Mutations in a nanobody designed against a YybH family protein

Target, a YybH family protein from Alphaproteobacteria: MNAAQTPEELHQDLARAYGARDLDGLLALFEADATLVLQPGAFARGSGEIRTALAGFLQLGGVMAVETIEVVPAGDCALTRTFWSIAEAGETKLSAHGVEILHKGEDGRWRFLLDHPFGGDEQARP

Starting nanobody, numbered sequentially along the chain: QVQLQESGGGLVQAGGSLRLSCAASGSIYYGHIMGWYRQAPGKEREFVAAITYLGATKYADSVKGRFTISRDNAKNTVYLQMNSLKPEDTAVYYCAVKFVFSPDFGYWGQGTQVTVSS

Backbone model:
Amino acid sequence: MNAAQTPEELHQDLARAYGARDLDGLLALFEADATLVLQPGAFARGSGEIRTALAGFLQLGGVMAVETIEVVPAGDCALTRTFWSIAEAGETKLSAHGVEILHKGEDGRWRFLLDHPFGGDEQARP
Amino acid sequence: QVQLQESGGGLVQAGGSLRLSCAASGSIYYGHIMGWYRQAPGKEREFVAAITYLGATKYADSVKGRFTISRDNAKNTVYLQMNSLKPEDTAVYYCAVKFVFSPDFGYWGQGTQVTVSS
């Protein structure tokens, strides 16, 4: 991991760790007390639950791409919006618009504090 | 929070066809995977087929070329077209839903019986 990370670099690290099937690397991108939204009303909170969810995510296989759409800084935090996809053999299997809250730690690294991988999709806002 | 209702099971002669349907209701959002599993008496439940929201499919080797999974996203319904049925296909067929971050299929229907007579 880079010592001086940006929100955009965090998103690229996510895609890279996914492609490498690096569960420890994926988990390291999250704060220890982070929240990952699994579906409406269901959350993974903290490293143990997030690890389980990420292991499930890796079972999809394929290659992940992440595009950073917007970064809105607020002190040591940022609101971010992304478009991400998973493709296999050149065919897109999944894609969504994510919404995230990132936190910049004292080590200068941005990590997910809250990640809602479908939070920017129209149906996610009933 | 997800409810699944299977239909279309029944009795059919070997070599025949059936079409199963599974309607999903409740808190269904993008990024889910729907699939079919089956369980014969005294055996473990086994994977049959799955389809993602975008239409990517996967099949068990035992059904490739005979079964086709499809979906209608407007109805949140998945279908399993079963052709060239064999007595070995006799089982209770279960519809299941997995959200992409869940390690397993977490929501299951009650099942529909498919019986293939020789």

All structures and binding outcomes reported here were computed, and none was measured.

Round 1. The nanobody received p.Tyr29Arg in CDR1 and p.Phe101Met in CDR3. Tyr29 had rested against target Pro40, and Phe101 against target Leu36, Leu38, Ala53, Phe57 and Pro117. Predicted binding was essentially unchanged, and the parent sequence was kept. Arg29 still met Pro40, while Met101 retained Leu38, Phe57 and Pro117, suggesting that a flexible hydrophobic chain could partly replace the ring.

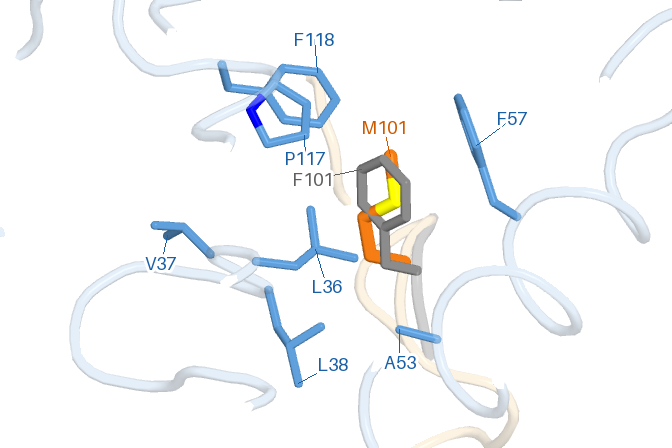
Mutation p.Phe101Met near target Leu38, Phe57 and Pro117, with the old side chain gray, the new one orange and target residues blue. Each close-up shows one of several predicted models, with close polar atoms joined by dashes; some don't hold up in repeat predictions, and the text doesn't count them.

Round 2. In CDR2, p.Thr52Lys and p.Leu54Pro replaced a hydrogen-bond partner of the target Lys93 backbone and a leucine lying along target Thr92, Lys93 and Leu94. The pair was computed to be unfavorable and was dropped. No reliable pose emerged; charge repulsion from Lys93 or distortion of the loop by proline might have contributed.

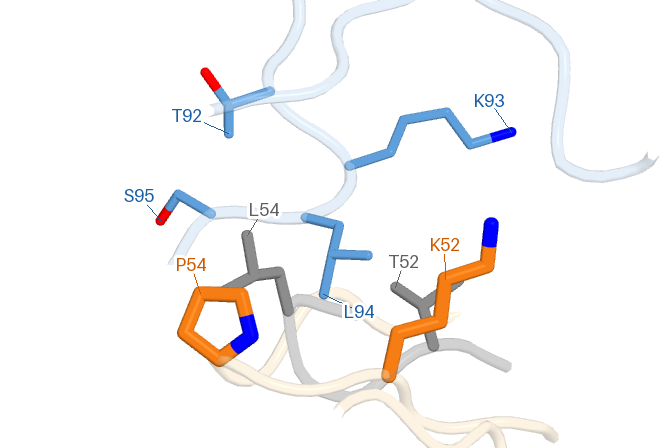
Mutations p.Thr52Lys and p.Leu54Pro beside target Thr92 to Ser95.

Round 3. Mutations p.Gly31Pro (CDR1) and p.Leu54Tyr altered a glycine that grazed target Leu94 and Phe118, and the leucine along the target's Thr92–Leu94 strand. The modelled interaction got weaker, so the parent sequence stood. The variant could not be placed confidently, leaving proline's rigidity and tyrosine's bulk as possible causes.

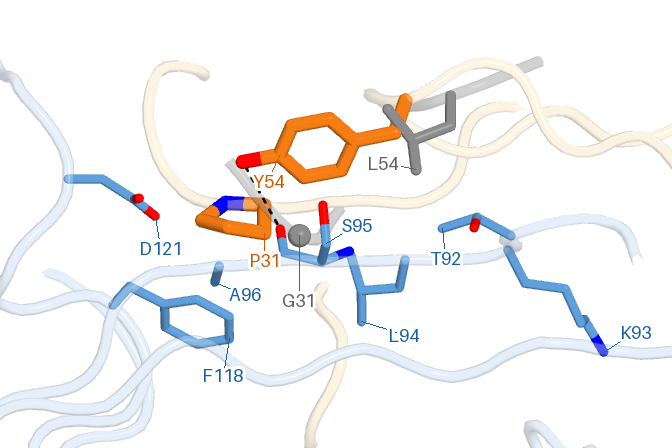
Mutations p.Gly31Pro and p.Leu54Tyr near target Lys93, Leu94 and Phe118.

Round 4. Both p.Phe99Leu and p.Phe101His fell in CDR3, where Phe99 contacted target Gln39 and Phe101 occupied the hydrophobic patch around target Leu38 and Phe57. The variant was expected to be a weaker binder and was discarded. Its pose was uncertain, but polar histidine plausibly suited that patch poorly.

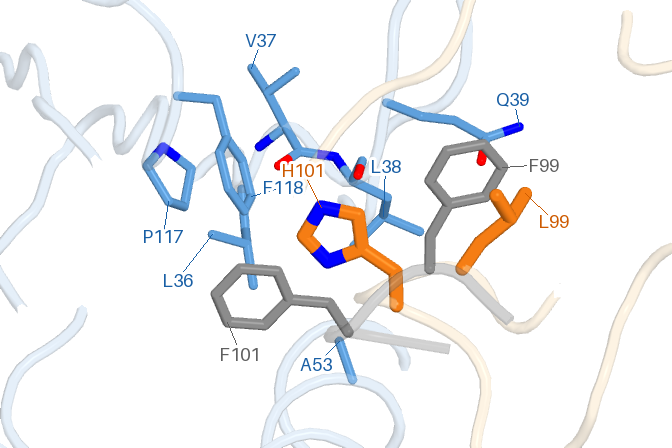
Mutations p.Phe99Leu and p.Phe101His, laid onto the parent's pose, near target Leu38, Gln39 and Pro117.

Round 5. Mutation p.Tyr29Ile, at the contact with target Pro40, was combined with p.Ser102Leu at a CDR3 residue that only brushed target Gly56. Together they were predicted to weaken binding, and neither was kept. Without a dependable pose, contacts offered no explanation.

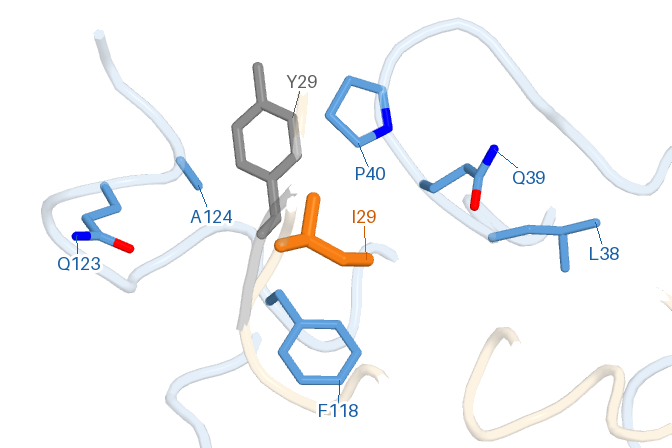
Mutation p.Tyr29Ile, laid onto the parent's pose, near target Gln39, Pro40 and Phe118.

Round 6. The next mutations were p.Tyr30Arg in CDR1, where tyrosine leaned on target Phe118 and Asp121, and p.Ser102Ala, beside target Gly56. The modelled interaction got stronger, and this variant became the parent sequence. Arg30 lay at the edge of contact with target Ser95 and Asp121, and Ala102 still skimmed Gly56. Attraction between arginine and aspartate may have helped, although such sparse contacts did not explain the gain.

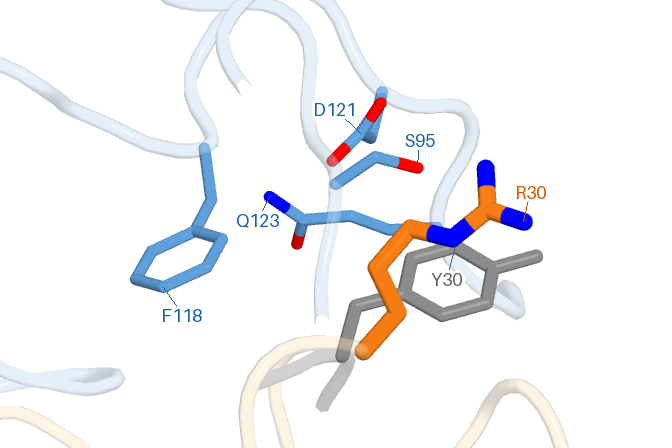
Mutation p.Tyr30Arg near target Ser95, Phe118 and Asp121.

Round 7. Mutations p.Leu54Tyr and p.Phe101Trp enlarged the residues facing the target's Thr92–Leu94 strand and its hydrophobic patch, respectively. The combination was computed to be unfavorable and was set aside. No trustworthy pose was obtained. Tyr54 had now appeared in two unfavorable pairs, so tryptophan could not be singled out.

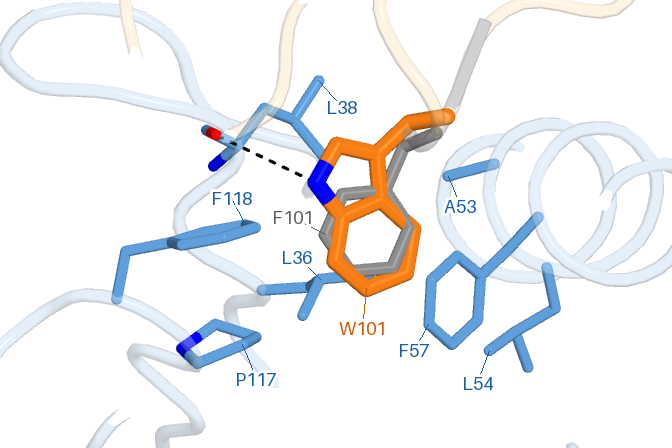
Mutation p.Phe101Trp among target Leu36, Leu38, Phe57 and Pro117.

Round 8. Here p.Tyr29Ile was paired with p.Thr52Asp. In the current parent sequence, Tyr29 spanned target Val37 to Pro40, His116 and Phe118, while Thr52 hydrogen-bonded to the target Lys93 backbone. The variant was expected to be a much weaker binder and was rejected. Its placement was unresolved, but isoleucine might have covered less surface, and aspartate lacked threonine's hydrogen-bond-donating hydroxyl.

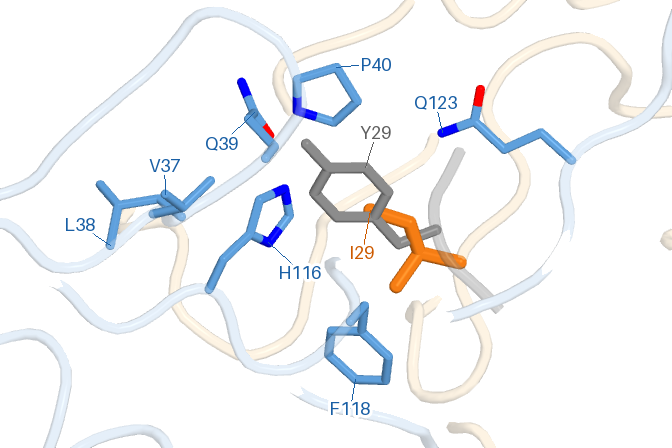
Mutation p.Tyr29Ile near target Val37 to Pro40, His116 and Phe118.

Round 9. Mutation p.Leu54Gly removed the side chain along target Thr92–Leu94. It accompanied p.Val100Leu in CDR3, where valine touched target Phe57, Leu60 and Phe118 and shared a main-chain hydrogen bond with Phe57. The pair was computed to be roughly neutral, and the parent sequence remained. Gly54 formed a main-chain hydrogen bond with target Lys93, and Leu100 added target Leu94 to valine's contacts. These gains perhaps offset the lost packing and a lost hydrogen bond from nanobody Tyr107 to target Gln39.

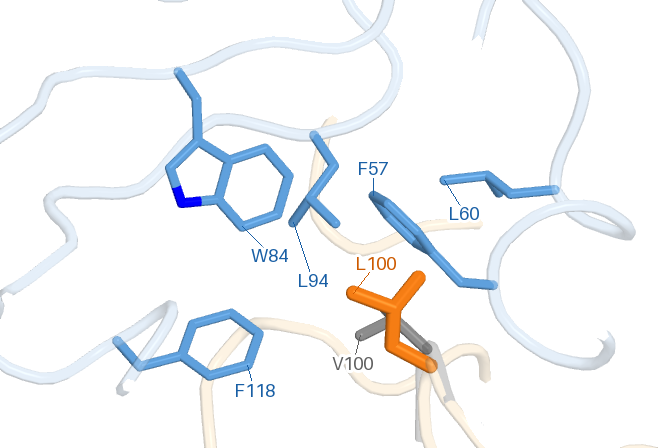
Mutation p.Val100Leu near target Phe57, Leu60, Leu94 and Phe118.

Round 10. Mutations p.Val100Ile and p.Phe101His changed the two CDR3 neighbors that met target Phe57 and the surrounding nonpolar surface. They were predicted to weaken binding and were not retained. Ile100 reached target Leu94 but lost Phe118 and the backbone bond to Phe57, while His101 lost target Leu36 and Pro117. A new contact between nanobody Leu54 and target Ser95 apparently could not compensate.

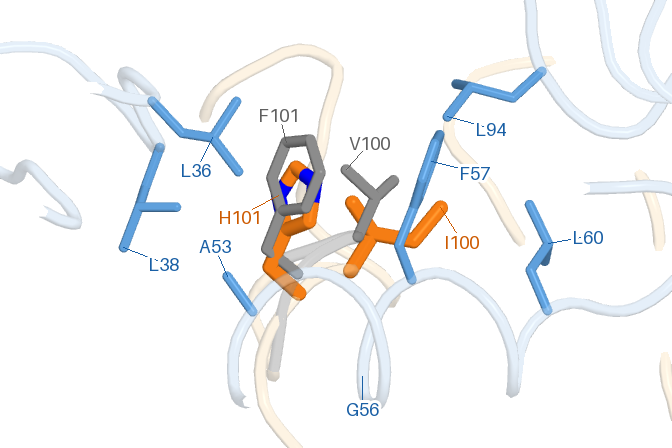
Mutations p.Val100Ile and p.Phe101His near target Leu38, Phe57, Leu60 and Leu94.

Round 11. Two alanines were replaced through p.Ala56Ile (CDR2) and p.Ala102Asn, the first having sat against target Lys93 and the second just within reach of target Gly56. The modelled interaction weakened, leaving the parent sequence in place. No firm pose was found; either site may have lacked room for a larger residue.

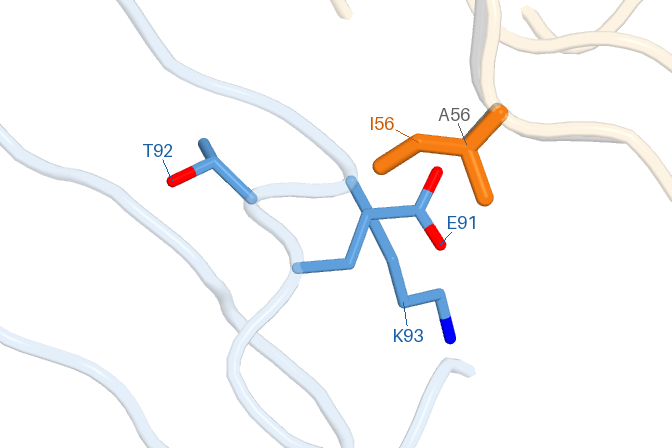
Mutation p.Ala56Ile, laid onto the parent's pose, beside target Glu91, Thr92 and Lys93.

Round 12. Mutation p.Ala56Asn, facing target Lys93, was combined with p.Val100Leu, facing target Phe57, Leu60 and Phe118. The variant was expected to be a weaker binder and was dropped. Its pose was unreliable. Since Leu100 had been tolerated alongside Gly54 in round 9, Asn56 was the likelier cause.

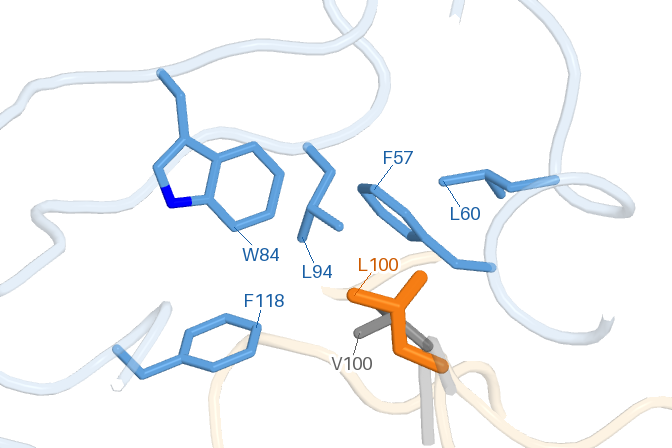
Mutation p.Val100Leu beside target Phe57, Leu60, Trp84 and Phe118.

Round 13. In CDR2, p.Tyr53Phe changed a residue with no persistent target contact, and p.Leu54Glu changed its neighbor along target Thr92–Leu94. The pair was predicted to strengthen binding greatly and entered the parent sequence. Glu54 preserved leucine's packing and added hydrogen bonds to the backbone and side chain of target Ser95. Phe53 only grazed target Leu94, and nanobody Tyr107 lost its bond to target Gln39. Glutamate, long enough to lie along the strand and accept hydrogen bonds at its tip, probably contributed most, though it was not tested alone.

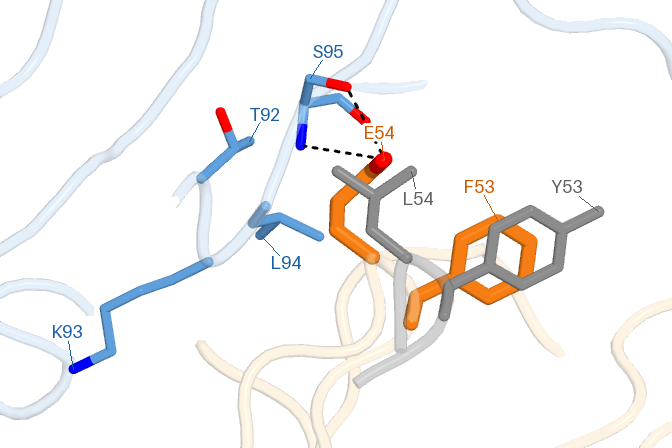
Mutations p.Tyr53Phe and p.Leu54Glu beside target Thr92 to Ser95.

Round 14. Mutations p.Gly31Ser and p.Phe99Asn replaced the glycine marginally touching target Leu94 and Phe118 and the ring resting on target Gln39. They were computed to be favorable, and both were carried forward. Ser31 and Asn99 each hydrogen-bonded to the target Leu38 backbone. Ser31 also contacted target Phe118, Asn99 bonded to target Gln39, and nanobody Pro103 settled against target Gly56. Small polar side chains seemed to satisfy backbone groups that the earlier residues had left unused.

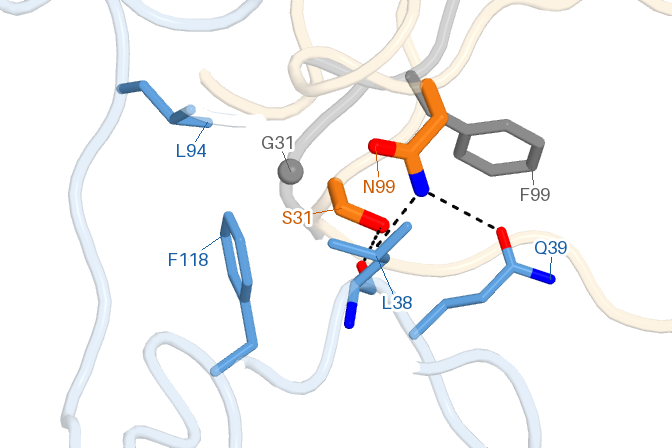
Mutations p.Gly31Ser and p.Phe99Asn near target Leu38, Gln39 and Phe118.

Round 15. Mutations p.Ser31Gly and p.Glu54Leu restored starting residues at positions hydrogen-bonded to target Leu38 and Ser95, respectively. The modelled interaction got weaker, and the parent sequence was retained. Gly31 merely brushed target Phe118, and Leu54 lay against target Leu94 and Ser95 without hydrogen bonds. Nanobody Asn99 also lost its Leu38 bond and Pro103 its Gly56 contact, suggesting that these interactions supported one another.

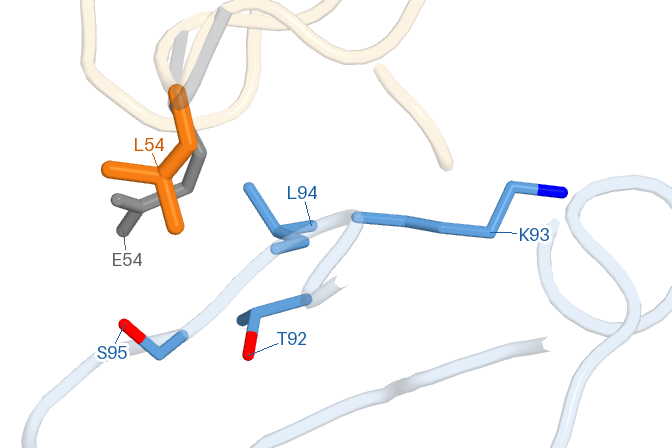
Mutation p.Glu54Leu beside target Thr92 to Ser95.

Round 16. Mutation p.Ser31Ala removed the hydroxyl at the target Leu38 backbone, while p.Phe101Leu replaced the ring contacting target Leu36, Leu38, Ala53, Phe57, Pro117 and Phe118. The pair was predicted to weaken binding and was discarded. Ala31 kept Phe118 but lost the hydrogen bond, and Leu101 reached only Leu38 and Phe57. Either loss could have been responsible.

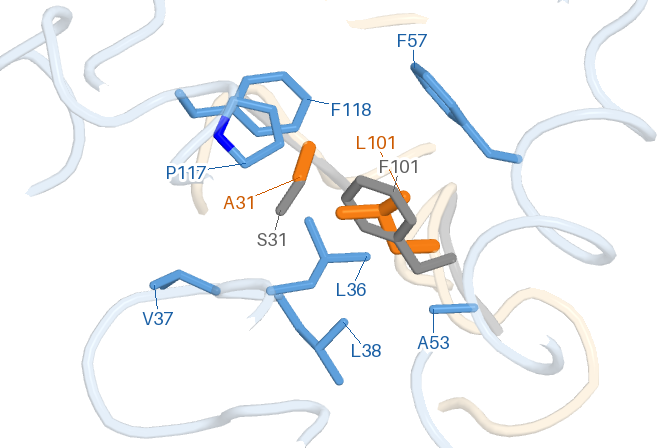
Mutations p.Ser31Ala and p.Phe101Leu near target Leu38, Phe57, Pro117 and Phe118.

The best design was that of round 14, carrying p.Tyr30Arg, p.Gly31Ser, p.Tyr53Phe, p.Leu54Glu, p.Phe99Asn and p.Ser102Ala. It had a confidently modelled interface and was expected to be a much stronger binder than the starting nanobody.

Final sequence: QVQLQESGGGLVQAGGSLRLSCAASGSIYRSHIMGWYRQAPGKEREFVAAITFEGATKYADSVKGRFTISRDNAKNTVYLQMNSLKPEDTAVYYCAVKNVFAPDFGYWGQGTQVTVSS

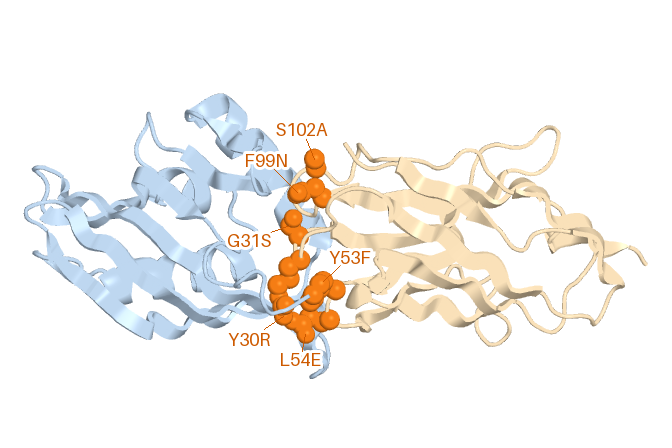
The final complex, with the target pale blue, the nanobody pale orange and side chains differing from the start as orange spheres.

For this target, the predictions favored a hydrophobic core flanked by hydrogen bonds to the backbone of its strands. Nanobody Phe101 covered the patch around target Leu38 and Phe57, with Val100 beside it and Pro103 against target Gly56 and Gln59. Small polar residues, nanobody Ser31 and Asn99, suited the target Leu38 backbone, while Asn99 and His32 bonded to target Gln39 and Tyr29 covered Gln39 and Pro40. Along the target's Thr92–Ser95 strand, the preferred nanobody residues were hydroxyl-bearing Thr52, a long hydrogen-bond acceptor in Glu54, and compact Ala56. Nanobody Arg30 bonded to the target Ser95 backbone and lay against target Ala96, Phe118 and Asp121.

Because all mutations came in pairs, the substitutions to avoid were inferred from combinations. On the nanobody, the predictions disfavored variants with histidine, leucine or tryptophan at 101, isoleucine at 29 or 100, a charge at 52, proline or tyrosine at 54, larger residues at 56 or 102, or no hydroxyl at 31 once Asn99 was present.